A tryptophan sits on one of the strands that build this site, with a lysine just before it and a tyrosine just after. Around it lie more aromatic side chains and a scatter of charged ones, mostly lysines and arginines. The target is a DUF2147 domain-containing protein from Bacteroidota, and the binder is a small helical protein. Nothing here has been tested at the bench: the structures and every effect on binding are a model's predictions.

Target sequence: MKKILLTLTACLTFYFAQSQNVFGTWKTKDDETNEEKSHVEIYEAGGKLYGKIVKLLRENPNRLCEKCPGERKNQPVLNMIILVNMIQKDGLWQSGDILDPEKGKWYGCKIWLKEGDPNTLVVRGYLGPFYRTQYWTRVK

Starting binder sequence: EEEEDELDEEEFEEGMKSFMKQFKEFYEKYKGKGSFEEILKKFLADALGDPDDAEYFEIDEKGYEKFLKEFEEFKEEMEEEEQ

The predicted pose of the binder on its target:
């Protein structure tokens, strides 16, 4: 009776979990109207990830963030850095914060590419026990 | 054994810290202009949006139970500052 074998395996070789490429420019949409609101450029600086509004598609591209706290109060929404201090952990970018310039509120944030679709970014915001998930689409 | 979408412990702790900081700042701005509960309801409406809107914020049920416990302590702290 020879049950051997099992084996081996190995290999591989692989693996690195492939890092998710969330960098680039993404379109955001209004949750209520489904109209494009902005383009956000996601980039890395100092080992952390950030996001800056680089285009506004609403009626007033010169509008100010009247509800923003701190140094962003009454500053132009265009070119505002609204995603800050994200760190890479377990192959995902997380533990940073995202600002909604219409509400003037910060939320904790985690982002990742939708499985099977590298052109859709999943953006999860949370505040206390409350959370919401948005889907941004790659500009290019 | 279906996996539920829920906040992990780190997400909840980070979100809770942010909630309490932002609500404390908001409360200081509006204290004396309504009851604690009225001010809290306004803050939640501003941060979460209209509850009649479909598909906005969801609630992590385990996190909500922890939130209620921690919020009572925070509420007592805020009420002491009125003295």
């Amino acid at each position: 009776m020879k049950k051997i074998l099992l084996t081996l395996t190995a290999c591989l070789t692989f693996y690195f979990a492939q890092s998710q490429n969330v960098f680039g420019t993404w379109k955001t949409k209004d949750d209520e109207t489904n109209e494009e609101k902005s383009h956000v450029e996601i980039y890395e600086a100092g080992g952390k990830l950030y996001g800056k509004i680089v285009k506004l598609l609403r009626e007033n591209p010169n509008r100010l963030c009247e509800k923003c706290p701190g140094e962003r109060k009454n500053q132009p929404v265009l070119n505002m850095i609204i995603l800050v201090n994200m760190i890479q952990k377990d192959g995902l970018w997380q533990s940073g914060d995202i600002l909604d310039p219409e509400k003037g509120k910060w939320y904790g944030c985690k982002i990742w590419l939708k499985e099977g679709d590298p052109n859709t970014l999943v953006v999860r915001g949370y505040l206390g026990p409350f959370y919401r998930t948005q889907y941004w689409t790659r500009v290019k | 054994e279906e996996e539920e979408d829920e906040l992990d412990e780190e997400e909840f702790e980070e979100g809770m810290k942010s909630f309490m900081k932002q609500f404390k700042e908001f409360y200081e701005k509006y204290k004396g202009k309504g009851s604690f509960e009225e001010i809290l309801k306004k803050f939640l409406a501003d941060a979460l949006g209209d509850p009649d809107d479909a598909e906005y914020f969801e609630i992590d049920e385990k996190g909500y139970e922890k939130f209620l416990k921690e919020f009572e302590e925070f509420k007592e702290e805020m009420e002491e500052e009125e003295q």

The binder's first loop and first helix carry acids that pair with target K89, K110 and R124. Binder L7, F12, F19 and F57 cover target Y126, L127, P129, F130 and Y131, while binder Q22 reaches target W106. The starting design is the first "current lead", and each mutant is compared with the lead of its moment.

### Mutant 1: positions 22, 49 and 67

The mutations are Q to I at position 22, G to D at position 49 and F to V at position 67. Together they are predicted to be very harmful, and the current lead stays. In the lead, Q22 on helix 1 hydrogen-bonds to the backbone of target W106, and F67 on helix 4 covers target P129. The model finds no trustworthy placement for the mutant, so its new contacts cannot be read. Isoleucine cannot make Q22's side-chain hydrogen bond, which may contribute.

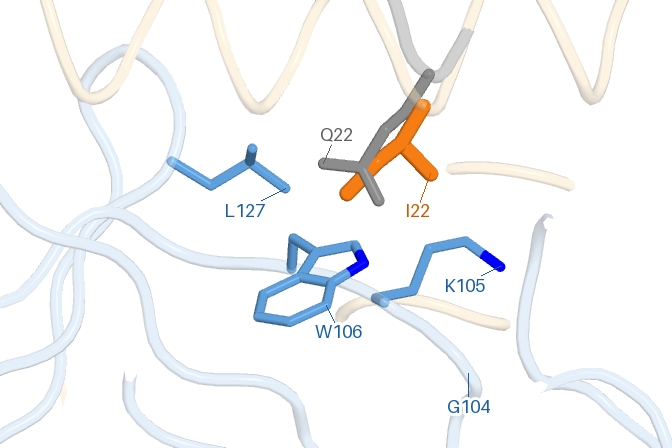
Q to I at position 22, old side chain gray and new one orange, near target K105, W106 and L127 in blue, with the mutant laid onto the earlier pose. The close-ups each come from a single predicted structure, whose polar contacts are dashed; only those that persist from model to model count as bonds in the text.

### Mutant 2: positions 43, 56 and 57

Here F becomes E at position 43, Y becomes K at position 56 and F becomes W at position 57. The mutant is inferior by the score and is not kept. Yet E43, on helix 2, replaces packing on target K105 with a salt bridge, and W57 covers the same four residues as F57: target Y107, F130, Y131 and R132. K56 touches R132 as lightly as Y56 did. Binder E14 loses its hydrogen bond to target Y126, but the contacts do not clearly explain the result.

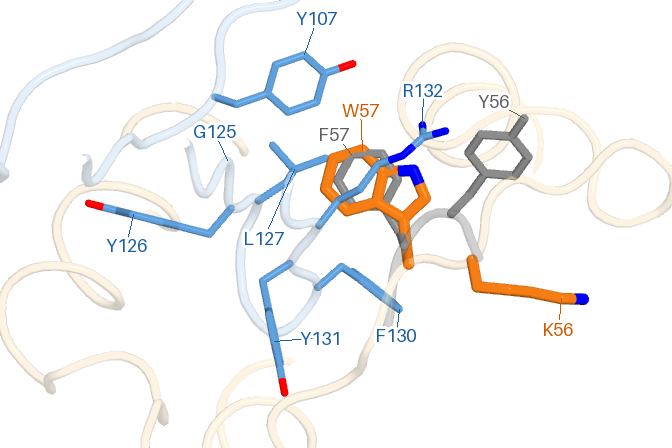
F to W at position 57 and Y to K at position 56, near target Y107, F130, Y131 and R132.

### Mutant 3: positions 11, 19 and 57

This mutant combines E to H at position 11, F to M at position 19 and F to I at position 57. The modelled interface deteriorates, and the current lead remains. E11, on helix 1, had a salt bridge with target K110; H11 instead meets target S95 and D97. M19 gains neighbors around target P129, but I57 keeps only F130 of the four residues F57 covered. The binder also shifts, and L7 loses its contacts. The smaller, non-aromatic side chain at 57 is one plausible cost.

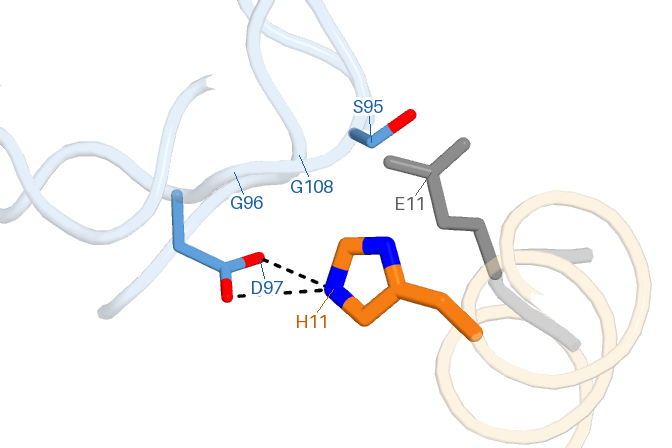
E to H at position 11, near target S95 and D97, with the old binder laid onto the new pose.

### Mutant 4: positions 5, 43 and 58

The mutations are D to E at position 5, F to E at position 43 and E to N at position 58. The mutant is inferior by the score, so the lead is unchanged. In the first loop, D5 had a salt bridge with target R124 and a backbone hydrogen bond to Y131; E5 holds neither steadily. E43 again pairs with target K105. N58 keeps its backbone pairing with target Y131 but loses a further hydrogen bond. The lost contacts at position 5 probably matter, though the three changes cannot be separated.

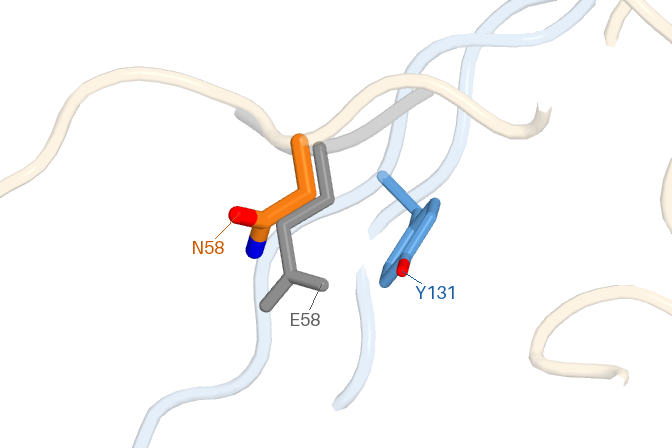
E to N at position 58, beside target Y131.

### Mutant 5: positions 7, 11 and 67

L changes to M at position 7, E to K at position 11 and F to Y at position 67. This is predicted to be very harmful, and the lead stands. L7 covers target Y126, P129 and Y131, E11 pairs with target K110, and F67 rests on P129. No reliable pose emerges for the mutant. A likely problem is K11, which would bring positive charge towards a lysine.

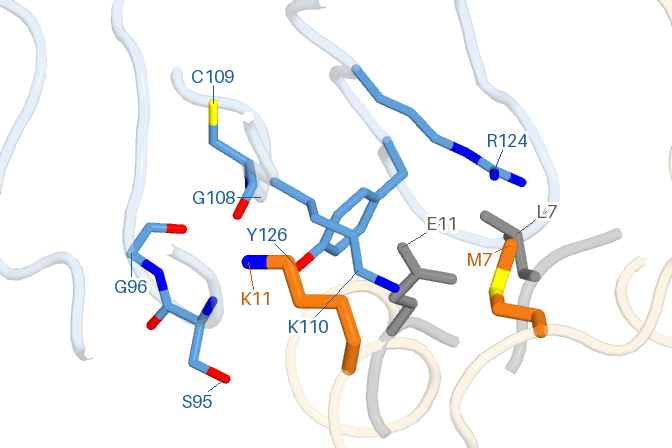
L to M at position 7 and E to K at position 11, near target K110, R124 and Y126, with the mutant laid onto the earlier pose.

### Mutant 6: positions 15, 22 and 43

Now G becomes A at position 15, Q becomes D at position 22 and F becomes H at position 43. The mutant is far inferior by the score and is set aside. G15, on helix 1, has a backbone-to-backbone hydrogen bond with target G128; Q22 bonds to the backbone of W106; F43 lies on K105. The model cannot place the mutant confidently, so which of these contacts fails is unknown.

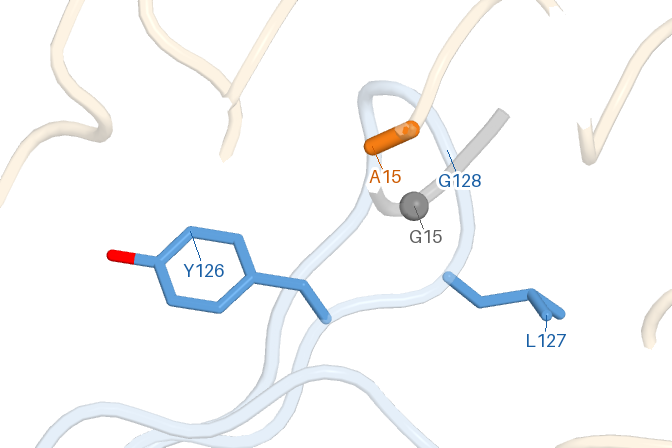
G to A at position 15, near target Y126, L127 and G128.

### Mutant 7: positions 5, 58 and 74

The set is D to E at position 5, E to N at position 58 and F to E at position 74. The modelled interface deteriorates badly, leaving the lead in place. E5 again lacks a steady partner, and N58 keeps its backbone pairing with target Y131. Position 74, on helix 4, touches nothing before or after. The pose shifts: L7 leaves target P129 and Y131, and D8 trades its salt bridge with K110 for one with K89. The contacts do not show which mutation drives the shift.

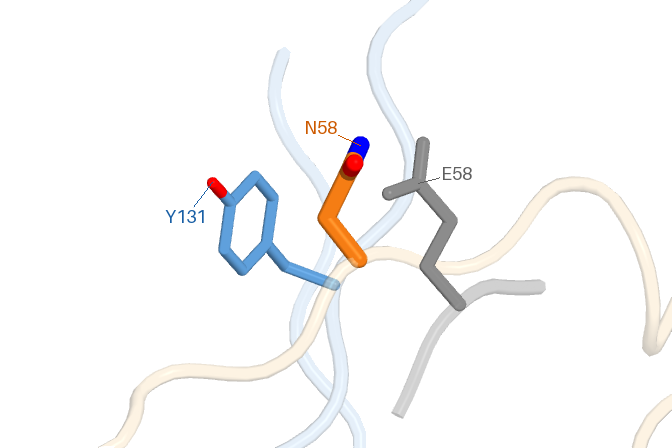
E to N at position 58, beside target Y131.

### Mutant 8: positions 10, 46 and 59

E goes to F at position 10, D to N at position 46 and I to Y at position 59. The combination is predicted to be harmful, and the lead is retained. On helix 1, E10 had a salt bridge with target K89 and a hydrogen bond to S95; F10 merely lies against Q94. Y59 still covers target F130, and N46 stays at the margin. Losing the negative charge opposite K89 is a likely cost.

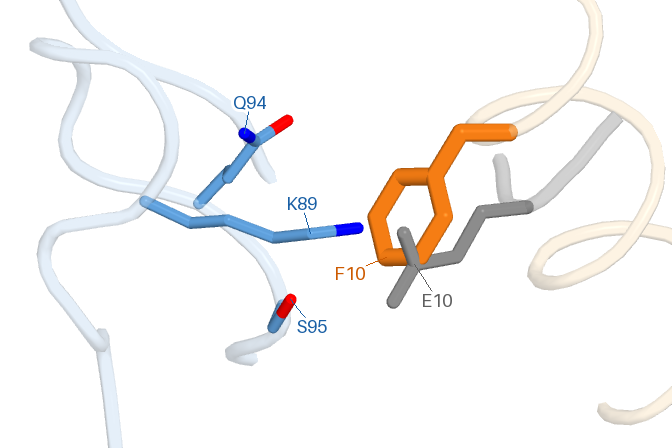
E to F at position 10, near target K89, Q94 and S95.

### Mutant 9: positions 15, 43 and 58

This one carries G to S at position 15, F to W at position 43 and E to Q at position 58. It is inferior by the score and does not replace the lead. S15 still hydrogen-bonds to the backbone of target G128, W43 adds L127 to its contact with K105, and Q58 keeps its backbone pairing with Y131. Elsewhere, L7 loses target P129 and Y131, and D8 loses K110. Those losses fit the result, but their cause is unclear.

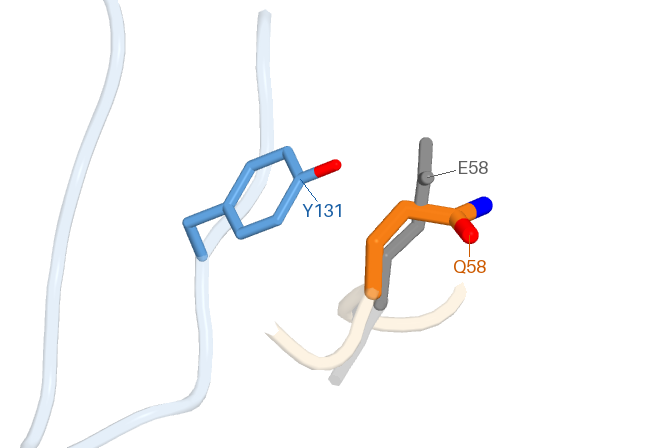
E to Q at position 58, beside target Y131.

### Mutant 10: positions 7, 10 and 64

The mutations are L to D at position 7, E to Y at position 10 and Y to T at position 64. They are predicted to be very harmful together, so the lead persists. D7 swaps a greasy contact for a salt bridge with target K89, but it also nears the negative D90. Y10 finds no steady partner, and T64, on helix 4, scarcely reaches P129. A charged side chain probably cannot replace leucine's cover over the target's aromatic residues.

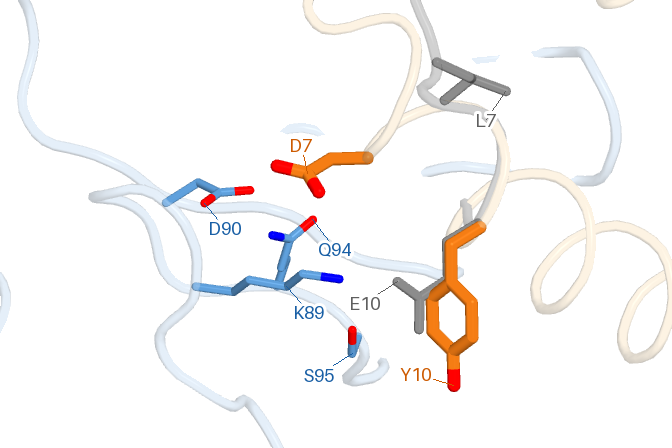
L to D at position 7 and E to Y at position 10, near target K89, D90 and S95, with the old binder laid onto the new pose.

### Mutant 11: positions 18, 47 and 56

S becomes I at position 18, A becomes S at position 47 and Y becomes K at position 56. The modelled interface improves, and this mutant becomes the current lead. I18, on helix 1, now covers target W106, Y107 and L127, which S18 hardly met. S47 keeps its backbone hydrogen bond to Y107 but no longer packs against K105. K56, on helix 3, pairs with target E32 while sitting near the like-charged R132. The larger greasy surface at 18 plausibly helps.

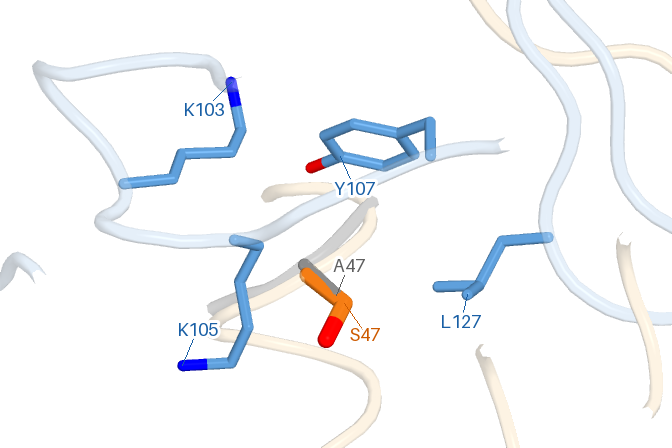
A to S at position 47, near target K105 and Y107.

### Mutant 12: positions 7, 8 and 15

On the new lead, L changes to V at position 7, D to Q at position 8 and G to L at position 15. The result is far inferior by the score, and the lead holds. V7 keeps target Y126 but loses P129 and Y131. Q8, being uncharged, cannot form D8's salt bridge with K110. L15 touches target G108 and Y126 in place of its backbone bond to G128. Several anchors go at once, so no single one can be blamed.

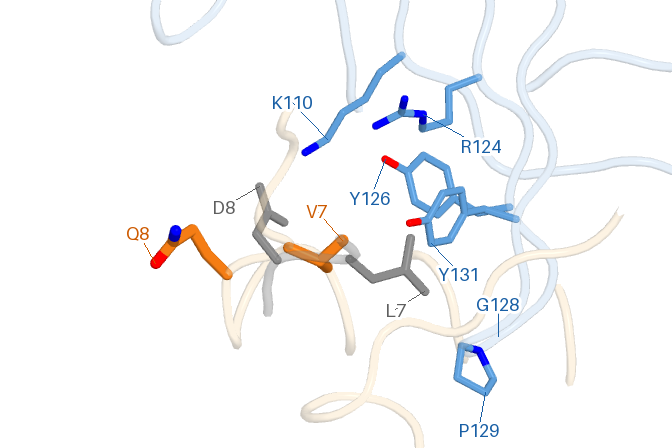
L to V at position 7 and D to Q at position 8, near target K110, Y126, P129 and Y131.

### Mutant 13: positions 19, 56 and 59

The changes are F to H at position 19, K to E at position 56 and I to M at position 59. The modelled interface deteriorates sharply, and the lead is kept. H19 retains target L127 but not G128, while M59 still covers F130. E56 loses the salt bridge with target E32 and most of its contact with R132. Two acids cannot pair as lysine and glutamate do, which may explain part of the loss.

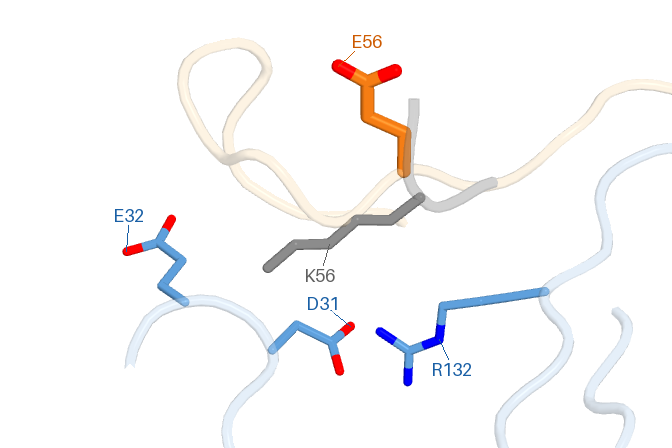
K to E at position 56, near target D31, E32 and R132.

### Mutant 14: positions 7, 11 and 18

L becomes I at position 7, E becomes R at position 11 and I becomes E at position 18. This is predicted to be very harmful, and the lead does not change. The pose moves. I7 and E18 find no steady partners, and R11 exchanges salt bridges with target K110 and R124 for one with D97. A charged side chain at 18 is probably a poor substitute for isoleucine over W106, Y107 and L127.

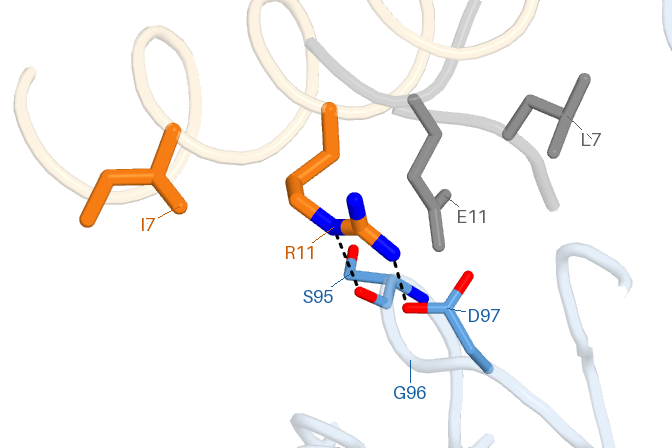
E to R at position 11 and L to I at position 7, near target S95 and D97, with the old binder laid onto the new pose.

### Mutant 15: positions 43, 57 and 58

F goes to E at position 43, F to W at position 57 and E to N at position 58. The mutant is superior by the score and becomes the current lead. E43 forms a salt bridge with target K105, W57 covers Y107, F130, Y131 and R132 as F57 did, and N58 keeps its backbone pairing with Y131. All three mutations appeared earlier in mutants that fell short, with other partners and on an earlier lead. The pairing of opposite charges at 43 may help here, but the contacts do not isolate it.

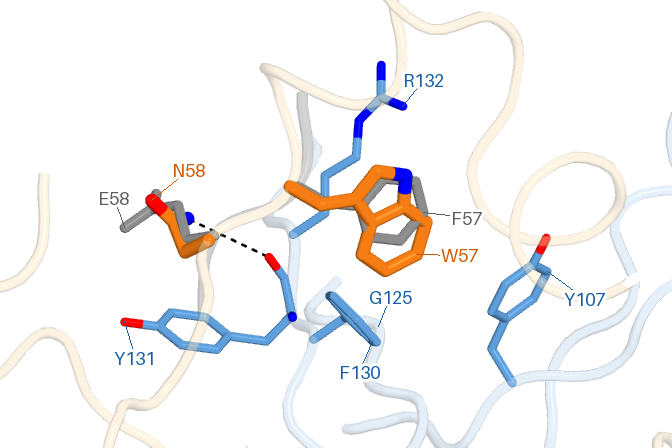
F to W at position 57 and E to N at position 58, near target Y107, F130, Y131 and R132.

### Mutant 16: positions 1, 6 and 53

The mutations are E to Q at position 1, E to G at position 6 and D to E at position 53. The modelled interface improves, and the mutant takes over as the current lead. Position 1 has no steady contact either way. G6 keeps its backbone hydrogen bond to target R124 and adds one to Y131, while D5 loses its own to Y131. On helix 3, D53 sat near the like-charged E32; E53 instead pairs with K103, a plausible gain.

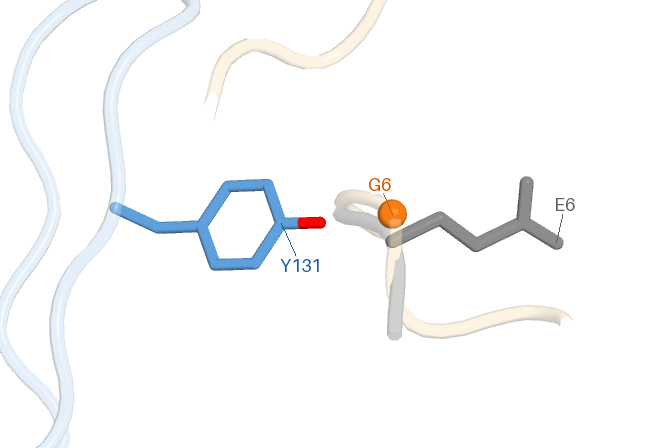
E to G at position 6, near target Y131.

### Mutant 17: positions 26, 46 and 63

F becomes E at position 26, D becomes A at position 46 and G becomes Y at position 63. The set is predicted to be harmless, with a score about level, and the lead is not replaced. E26 and A46 stay at the fringe near target K105, as F26 and D46 did. Y63, on helix 4, gains contact with P129. That gain brings no visible benefit, perhaps because the other positions matter little.

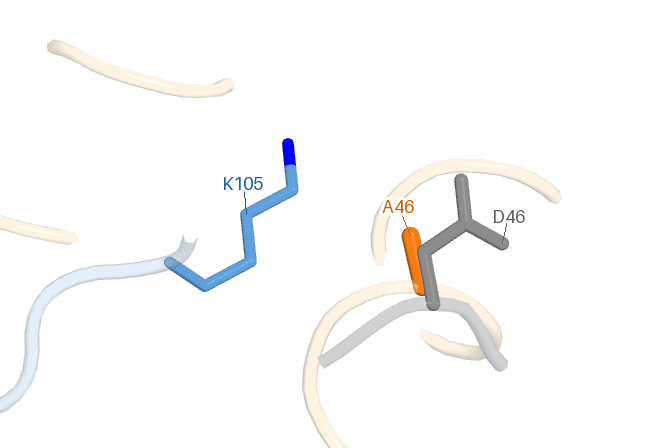
D to A at position 46, near target K105.

### Mutant 18: positions 11, 26 and 52

This mutant has E to R at position 11, F to I at position 26 and D to G at position 52. It is far inferior by the score, so the lead survives. R11 gives up salt bridges with target K110 and R124 for one with D97. I26 and G52 have no steady contact. The pose shifts, G6 loses both backbone hydrogen bonds, and L7 leaves Y126. Reversing the charge at 11 is a likely contributor.

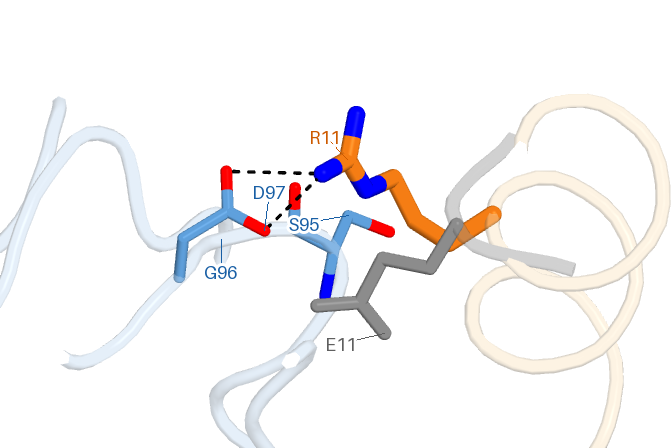
E to R at position 11, near target S95 and D97, with the old binder laid onto the new pose.

### The final design

The best design overall is the mutant with Q1, G6 and E53, which also carries I18, S47, K56, E43, W57 and N58 from earlier leads. It is predicted to be far superior to the starting design.

Final binder sequence: QEEEDGLDEEEFEEGMKIFMKQFKEFYEKYKGKGSFEEILKKELADSLGDPDEAEKWNIDEKGYEKFLKEFEEFKEEMEEEEQ

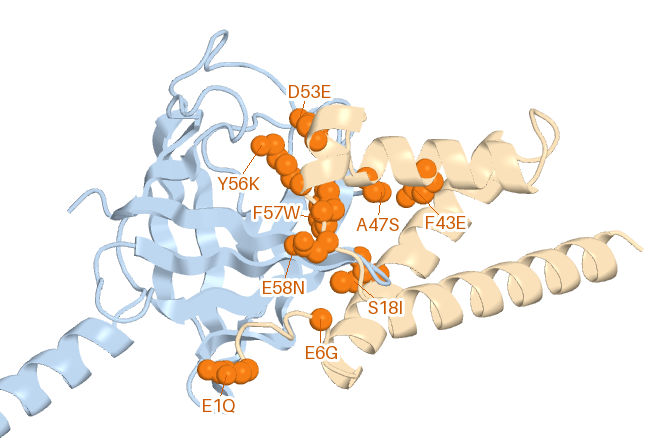
The whole final complex, target pale blue and binder pale orange, with the side chains that differ from the start as orange spheres.

### What this target wants from a binder

The predictions favor acids facing the target's basic residues: D8 and E11 towards K110, E10 towards K89, E43 towards K105 and E53 towards K103. At position 11, histidine, lysine and arginine all appear in losing mutants. E43 is less certain, since it appears in both losing and winning sets.

They also favor greasy or aromatic cover. L7 serves Y126, P129 and Y131, and M, D, V and I there all belong to heavily losing mutants. I18 suits W106, Y107 and L127, whereas E18 loses that contact. A large aromatic at 57 keeps its four neighbors; isoleucine does not. Q22 is best left to bond with the backbone of W106, and G15 to pair with G128.

At position 56, lysine is favored over glutamate near E32, though lysine also appears in one losing set. Positions 26, 46 and 63 lie nearer the edge, and changing them together once made little difference. What to avoid is positive charge at 11, acid at 7 or 18, and the loss of acids at 8 and 10. Because mutations always came in threes, each lesson is a leaning, not a proof.